The target was an Imm6 family immunity protein from an unclassified Paenibacillus, or possibly a single domain of it. The site was a mostly helical surface bordered by loops, and the binder was a nanobody, numbered here sequentially rather than by an antibody scheme. All the structures and binding effects described here were inferred by computation, not observed.

Target sequence: MKEWEYTELTGCKVNDWSILPINKKIIFYLGLSEFIVQSFSDNNFFEDARNALDICWRWLETKIPAGDEIYALLDDGTEFGGLFIKMQMDEHEENEARWDCIVDAVSFVNKQAYILEGARYLPAPIENVDEDLIIHFLDRFHSINPENKNIVADFFGYILNTDIYTKEDMVTYFNK

Starting nanobody: EVQLVESGGGLVQAGGSLRLSCVASGIIIEEAYMAWYRQPPGNERDWVATIWGDTLRYADSVKGRFTVSRDNAKNTLYLQMNSLEPEDTATYYCWDWEYNIWGQGTLVTVSS

This is the structural model for those sequences.
């Protein structure tokens, strides 16, 4: 991760992200995804995105379900199953960056589920999740609305100073 | 500051037993998501077992032979290894998921 690129995107020092505990990294991805989903244009697949995020929040809390079950939310092996395909079928061009963020968030959680399980073989999209995912996520998040830069900086500061673990905490935070 | 220190490794004959310890500081073992990994000579680290609360998960290769436990008063994680096989020869590491912290490792050598 390039120090300059990270600092500019997050509004914070590179060291702050790299030392952030994994549960807070997950909360960062899922929390910003909750903000994104509030502004989803009407589409046939909103409920699929909602379900995927809810399962990831449950995983954060309980470490259930297993990594393969989370991966099935992204790709269940069928022609029209999973968010990878459904995001391409969404007719609203303005949702493209929103989908990218949600898929990144679900992919990060899926990586952690496989890691905790000691999985030896991961699906290629999850195996390829690395330390640069946050750069992609923030690039897509900022592209949605120029004002999103302030939201990221404020939210990052918030999670540094609190122990937030639930979706309901995020709803409270973003509805202020 | 989070630190993990493994101990208890050594040389043992096949069929024998060893108990590894991982003493933690800077985290509370009772609340942590922790795992044991092992790295056989010349190979990558392999997952052995994970513990969180009352939940225990084991790699298939060690089920029934290895047991993870902890002593919350001593803030220490244990790996009881029974019926050891030469294939169990490795450096064993404890690991904390939340902070991504590894211990220095302790070497276990199982002779035939």
């Amino acid at each position: 991760m390039k120090e300059w690129e990270y600092t500019e995107l997050t509004g914070c020092k590179v060291n702050d992200w790299s030392i952030l505990p994994i549960n807070k990294k997950i909360i960062f991805y899922l929390g910003l995804s909750e903000f994104i989903v509030q502004s989803f244009s009407d589409n046939n697949f909103f409920e699929d995105a909602r379900n995927a995020l809810d399962i990831c929040w449950r995983w954060l809390e309980t470490k259930i379900p297993a990594g393969d079950e989370i991966y099935a939310l992204l790709d269940d092996g069928t022609e029209f199953g999973g968010l990878f395909i459904k995001m391409q079928m969404d007719e609203h061009e303005e949702n493209e960056a929103r989908w990218d963020c949600i898929v990144d968030a679900v992919s990060f959680v899926n990586k952690q589920a496989y890691i905790l399980e000691g999985a030896r073989y991961l699906p290629a999209p999850i195996e390829n999740v690395d330390e640069d995912l946050i750069i992609h996520f923030l690039d897509r998040f900022h592209s949605i609305n120029p004002e999103n830069k302030n939201i990221v900086a404020d939210f990052f500061g918030y999670i540094l100073n609190t122990d937030i673990y639930t979706k309901e905490d995020m709803v409270t935070y973003f509805n202020k | 500051e989070v630190q993990l220190v493994e101990s208890g490794g050594g040389l043992v004959q096949a069929g024998g037993s060893l108990r590894l310890s991982c003493v933690a500081s800077g985290i509370i073992i009772e609340e942590a998501y922790m795992a044991w990994y092992r790295q056989p000579p010349g190979n990558e680290r392999d997952w052995v077992a994970t513990i969180w609360g009352d939940t225990l998960r084991y790699a298939d290769s060690v089920k029934g032979r290895f047991t993870v436990s902890r002593d919350n008063a001593k803030n220490t994680l244990y790996l009881q290894m029974n019926s050891l096989e030469p294939e169990d020869t490795a450096t064993y590491y404890c690991w904390d998921w939340e902070y991504n912290i590894w211990g220095q490792g302790t070497l276990v050598t199982v002779s035939s």

In the starting model, Trp97 of the nanobody's CDR3 lay among the target's Ile22, Asn23, Ile26, Trp59, Lys63, Gln112 and Leu116. Its neighbours Trp95, Glu98 and Tyr99 met target Ile115, Ile22 and Asn23, and Pro21, respectively. The binder's Tyr33, Trp47 and Thr50 lay along the target stretch from Leu116 to Gly118. This design began as the running best, and each step mutated whichever design then held that place.

With Glu98Asp applied, predicted binding to the target was reduced. The CDR3 residue kept its backbone hydrogen bond to target Ile22, but bonded to the backbone of Asn23 where glutamate had reached the side chain. Aspartate is one carbon shorter, which may explain the switch. The mutation was dropped.

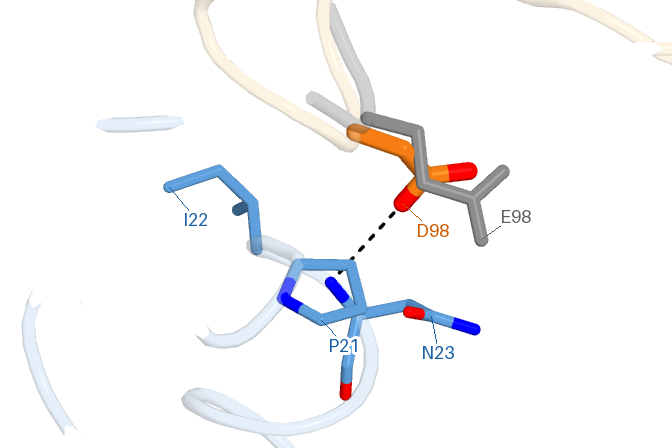
Glu98Asp beside target Pro21, Ile22 and Asn23, with the old side chain in gray, the new one in orange and target residues in blue. Only one of the repeated predictions is pictured each time, with dashes for its possible hydrogen bonds; the text counts only contacts that most of the models share.

The Tyr33Trp/Arg57Met variant's modelled engagement with the target faded. Tyr33 in CDR1 had rested against target Lys63 and Leu116, while Arg57 in CDR2 had grazed Glu117. The variant could not be placed reliably, so extra bulk and lost charge were both only suspects, and the starting design stayed.

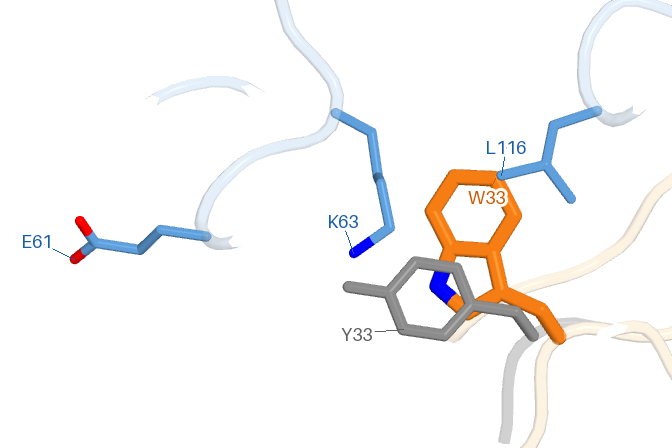
Tyr33Trp with target Glu61, Lys63 and Leu116.

Under Tyr33Lys/Trp97Tyr, predicted affinity went down sharply, and the pair was discarded. No dependable binding geometry emerged. Tyrosine would probably cover less of the hollow occupied by Trp97, and lysine would bring a positive charge near target Lys63, but the two effects could not be separated.

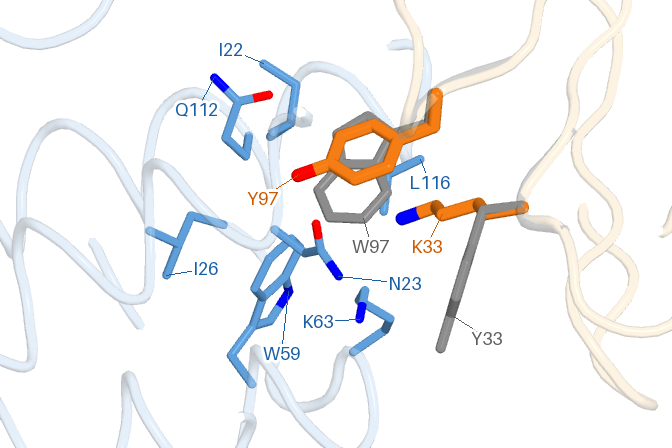
Tyr33Lys/Trp97Tyr laid onto the earlier design's pose, with target Ile22, Asn23, Ile26, Trp59, Lys63, Gln112 and Leu116.

With Tyr99Glu, binding was predicted to weaken. The tyrosine had leaned on target Pro21, a common pairing of an aromatic face with a proline ring. Glutamate offers no such face, a plausible cause, although the variant's position was too uncertain to confirm it. Tyr99 stayed.

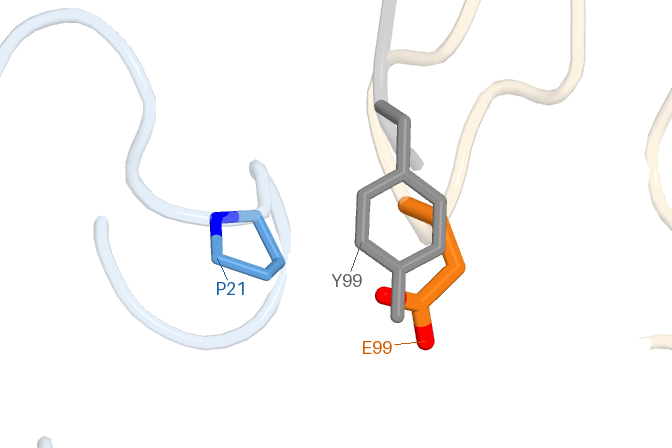
Tyr99Glu next to target Pro21.

Computed engagement of the Gly53Arg/Asn100Asp variant fell, and it was set aside. Neither Gly53 in CDR2 nor Asn100 in CDR3 had touched the target consistently, and the variant had no well-defined pose, so the contacts did not explain the loss.

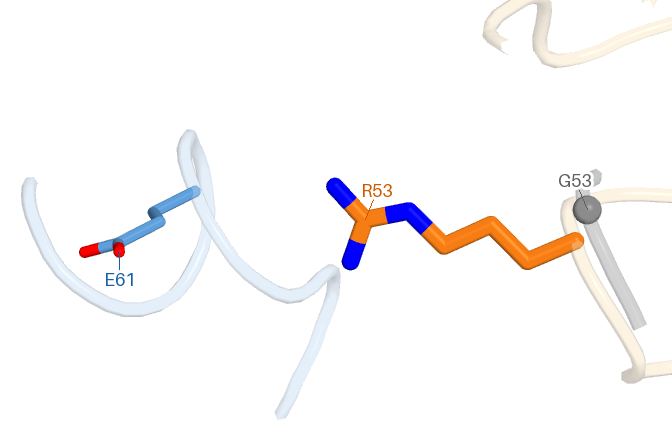
Gly53Arg near target Glu61.

Under Tyr33Asn, predicted affinity went up greatly. Asparagine only brushed target Lys63 and Leu116, where the tyrosine had pressed against both, but the binder's Thr50 now settled against Leu116. My reading is that the ring had crowded this spot and a smaller residue let CDR2 seat better. This became the running best.

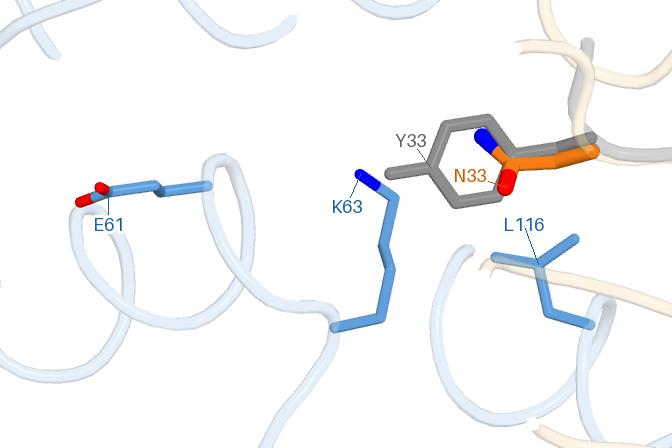
Tyr33Asn with target Glu61, Lys63 and Leu116.

With Glu98Asp applied to this new background, modelled binding was again reduced. The backbone bond to target Ile22 survived, but both the hydrogen bond and the packing with Asn23 disappeared, consistent with a shorter reach. Glu98 was retained.

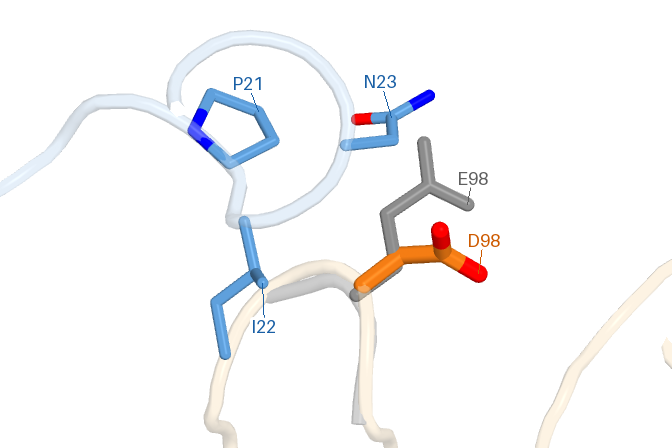
Glu98Asp with target Pro21, Ile22 and Asn23.

The Asn33Val variant's predicted engagement remained about steady. Valine made a proper nonpolar contact with target Leu116 and gave up the light touch on Lys63. Since a polar and a nonpolar residue did equally well, compactness seemed to matter more here than polarity. The running best kept Asn33.

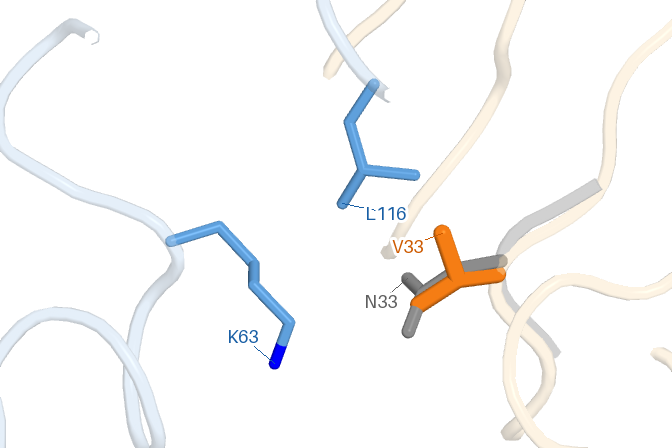
Asn33Val with target Lys63 and Leu116.

Under Ile29Val, computed affinity held roughly steady. This CDR1 position had no persistent target contact in either form. The binder's Arg57 picked up a hydrogen bond to the backbone of target Glu117, with no evident benefit, and the mutation was not kept.

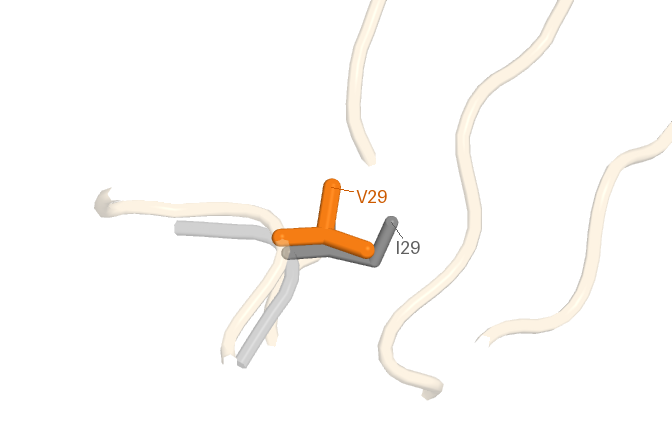
Ile29Val, with no target residue close enough to be drawn.

With Asn33His/Glu98Ser, predicted binding was greatly reduced, leaving the running best unchanged. Histidine put a ring back near target Lys63 and Leu116, while serine may have been too short to replace glutamate against Asn23. Either could have hurt, but there was no trustworthy complex to inspect.

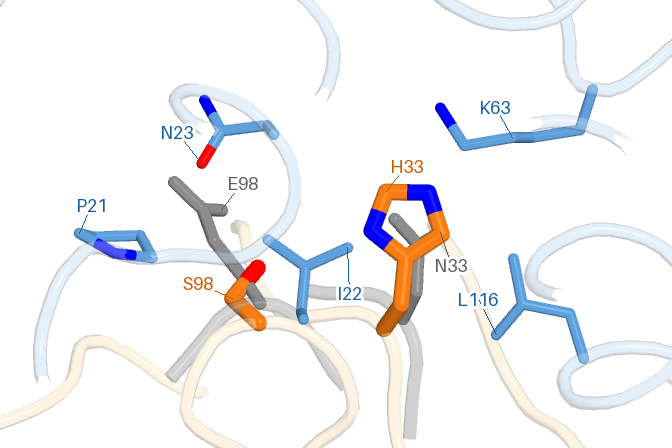
Asn33His/Glu98Ser with target Pro21, Ile22, Asn23, Lys63 and Leu116.

The Trp52Lys/Trp97Asp variant's modelled engagement faded severely, and it too was discarded. Trp52 in CDR2 had lain against target Lys63, Leu116 and Glu117, and Trp97 had occupied the hollow while hydrogen bonding to Gln112. The new pose was unresolved, but exchanging both rings for charges presumably removed much of the nonpolar contact surface.

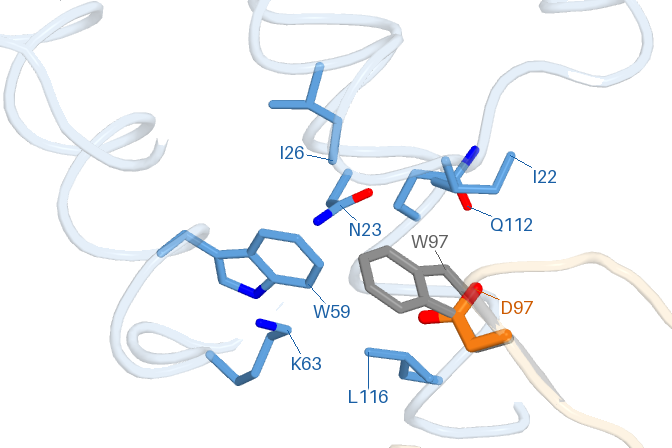
Trp97Asp in the variant laid onto the earlier design's pose, with target Ile22, Asn23, Ile26, Trp59, Lys63, Gln112 and Leu116.

Under Asn33Val/Arg57Lys, predicted affinity went up. Valine again met target Leu116, which gained the binder's Trp95 as a neighbour and lost Trp52. Lys57 made no lasting contact, whereas arginine had skimmed Glu117. Valine alone had been neutral, pointing to the lysine or the combination, though the contacts offered no clear mechanism. Both mutations entered the running best.

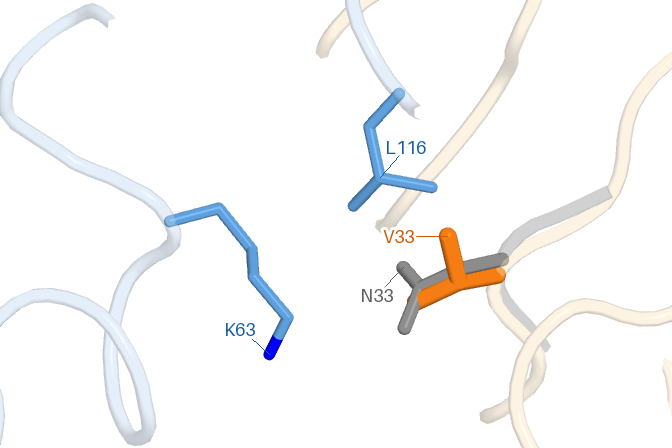
Asn33Val beside target Lys63 and Leu116.

With Trp52Phe/Glu98Asp applied, modelled binding was enhanced, and both were carried forward. Phe52 kept the contact with target Lys63 and added Thr62. Nearby, the binder's Thr55 and Lys57 formed hydrogen bonds to the backbones of Thr62 and Lys63, respectively, and its framework residue Trp47 reached Leu116. Asp98 held the Ile22 backbone bond, bonded to the Asn23 backbone instead of its side chain, and touched Pro21. Aspartate alone had twice done worse, so the gain may have come from the smaller ring letting CDR2 approach, or from the two mutations in this background.

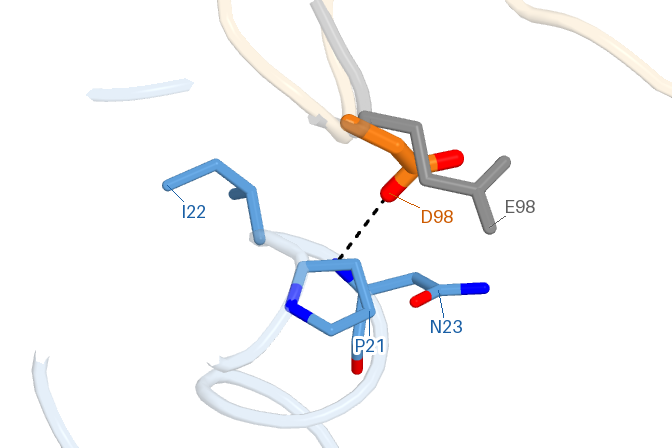
Glu98Asp against target Pro21, Ile22 and Asn23.

The Phe52Trp/Asp98Asn variant's predicted engagement remained much the same. Trp52 itself bonded to the backbone of target Thr62, but the backbone bonds from Thr55 and Lys57 were lost, as was the contact of Trp47 with Leu116. Asn98, whose amide can both donate and accept hydrogen bonds, left Pro21 and bonded more extensively with Ile22 and Asn23. Gains and losses may have cancelled, and the running best stood.

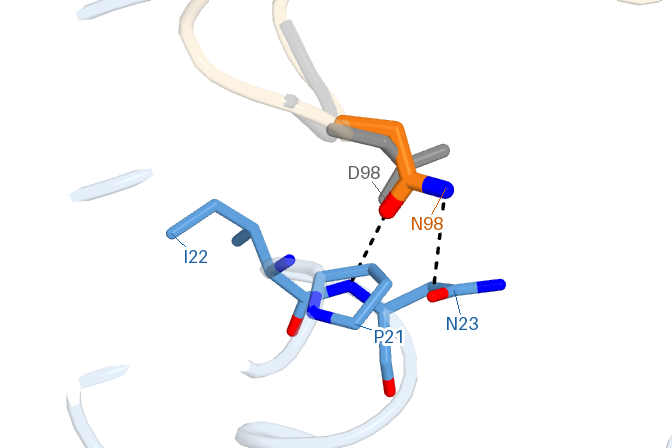
Asp98Asn with target Pro21, Ile22 and Asn23.

Under Trp97Phe/Asp98Gln, computed affinity went down steeply. Phenylalanine still touched target Ile22, Gln112 and Leu116, but no longer reached Asn23, Ile26, Trp59 or Lys63, and it lacked the ring NH needed to bond to Gln112. Gln98 preserved the backbone bonds but lost Pro21, while the binder's Trp47 left Leu116 and its Lys57 stopped resting against Glu117. The underfilled hollow seemed the likelier cause, though it was not isolated. Neither mutation was kept.

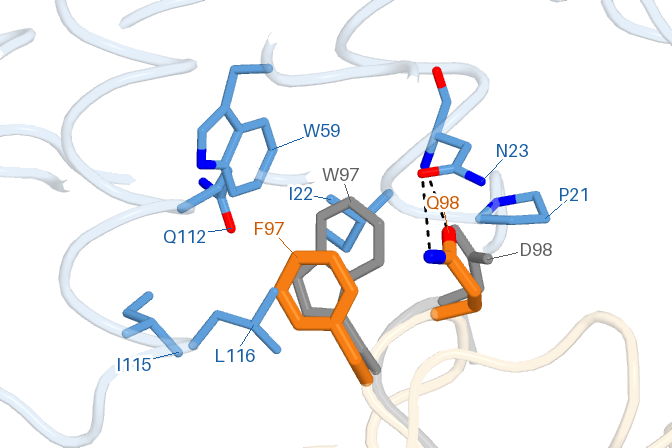
Trp97Phe/Asp98Gln with target Pro21, Ile22, Asn23, Trp59, Gln112, Ile115 and Leu116.

With Thr50Glu/Thr55Tyr, predicted binding was greatly reduced, and the pair was dropped. These CDR2 threonines had hydrogen bonded to the backbones of target Leu116 and Thr62, respectively. Glu50 still touched Leu116 but lost the bond, and Tyr55 made no stable contact. The binder's Trp47 came away from Leu116, and its Lys57 lost the Lys63 bond and its packing against Glu117. Short hydroxyl side chains probably suited this close approach to the backbone, and glutamate may also have been unwelcome near Glu117.

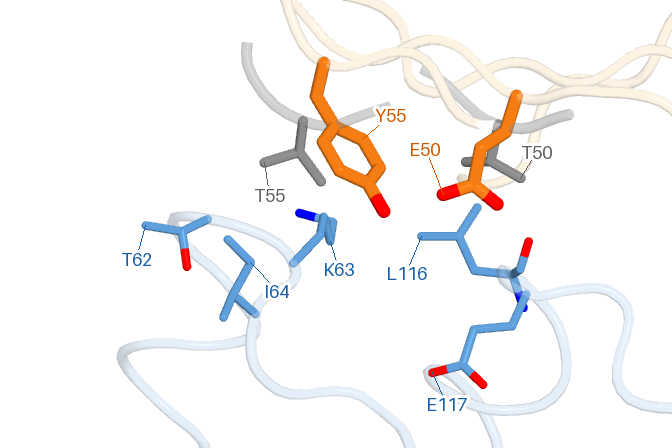
Thr50Glu/Thr55Tyr with target Thr62, Lys63, Ile64, Leu116 and Glu117.

The best design overall was therefore Tyr33Val/Trp52Phe/Arg57Lys/Glu98Asp. It was predicted to bind far better than the start, with a confidently modelled interface that included a salt bridge from its Lys57 to target Glu117.

Final nanobody: EVQLVESGGGLVQAGGSLRLSCVASGIIIEEAVMAWYRQPPGNERDWVATIFGDTLKYADSVKGRFTVSRDNAKNTLYLQMNSLEPEDTATYYCWDWDYNIWGQGTLVTVSS

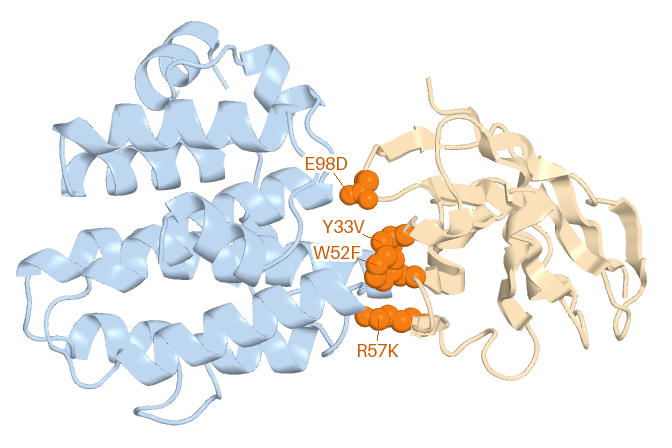
The whole final complex, with the target in pale blue, the binder in pale orange and side chains that differ from the start as orange spheres.

For this target, the predictions favored tryptophan at binder position 97, spanning the hollow between target Ile22, Trp59 and Leu116 and bonding to Gln112, although its replacements were only tested alongside other mutations. They also favored Tyr99 against target Pro21, and a residue at 98 able to hydrogen bond with Asn23, whether Glu, Asp or Asn depending on the background. Around target Leu116 they preferred a compact Asn or Val at 33, with the binder's Trp47, Thr50 and Trp95 completing the enclosure. Along target Thr62 and Lys63, the favored arrangement was an aromatic residue at 52, threonine at 55 and lysine at 57, which also paired with Glu117. The changes to avoid, judging mostly from paired mutations, were rings or long side chains at 33, smaller residues at 97, charges in place of the interface aromatics, and larger replacements for the two threonines.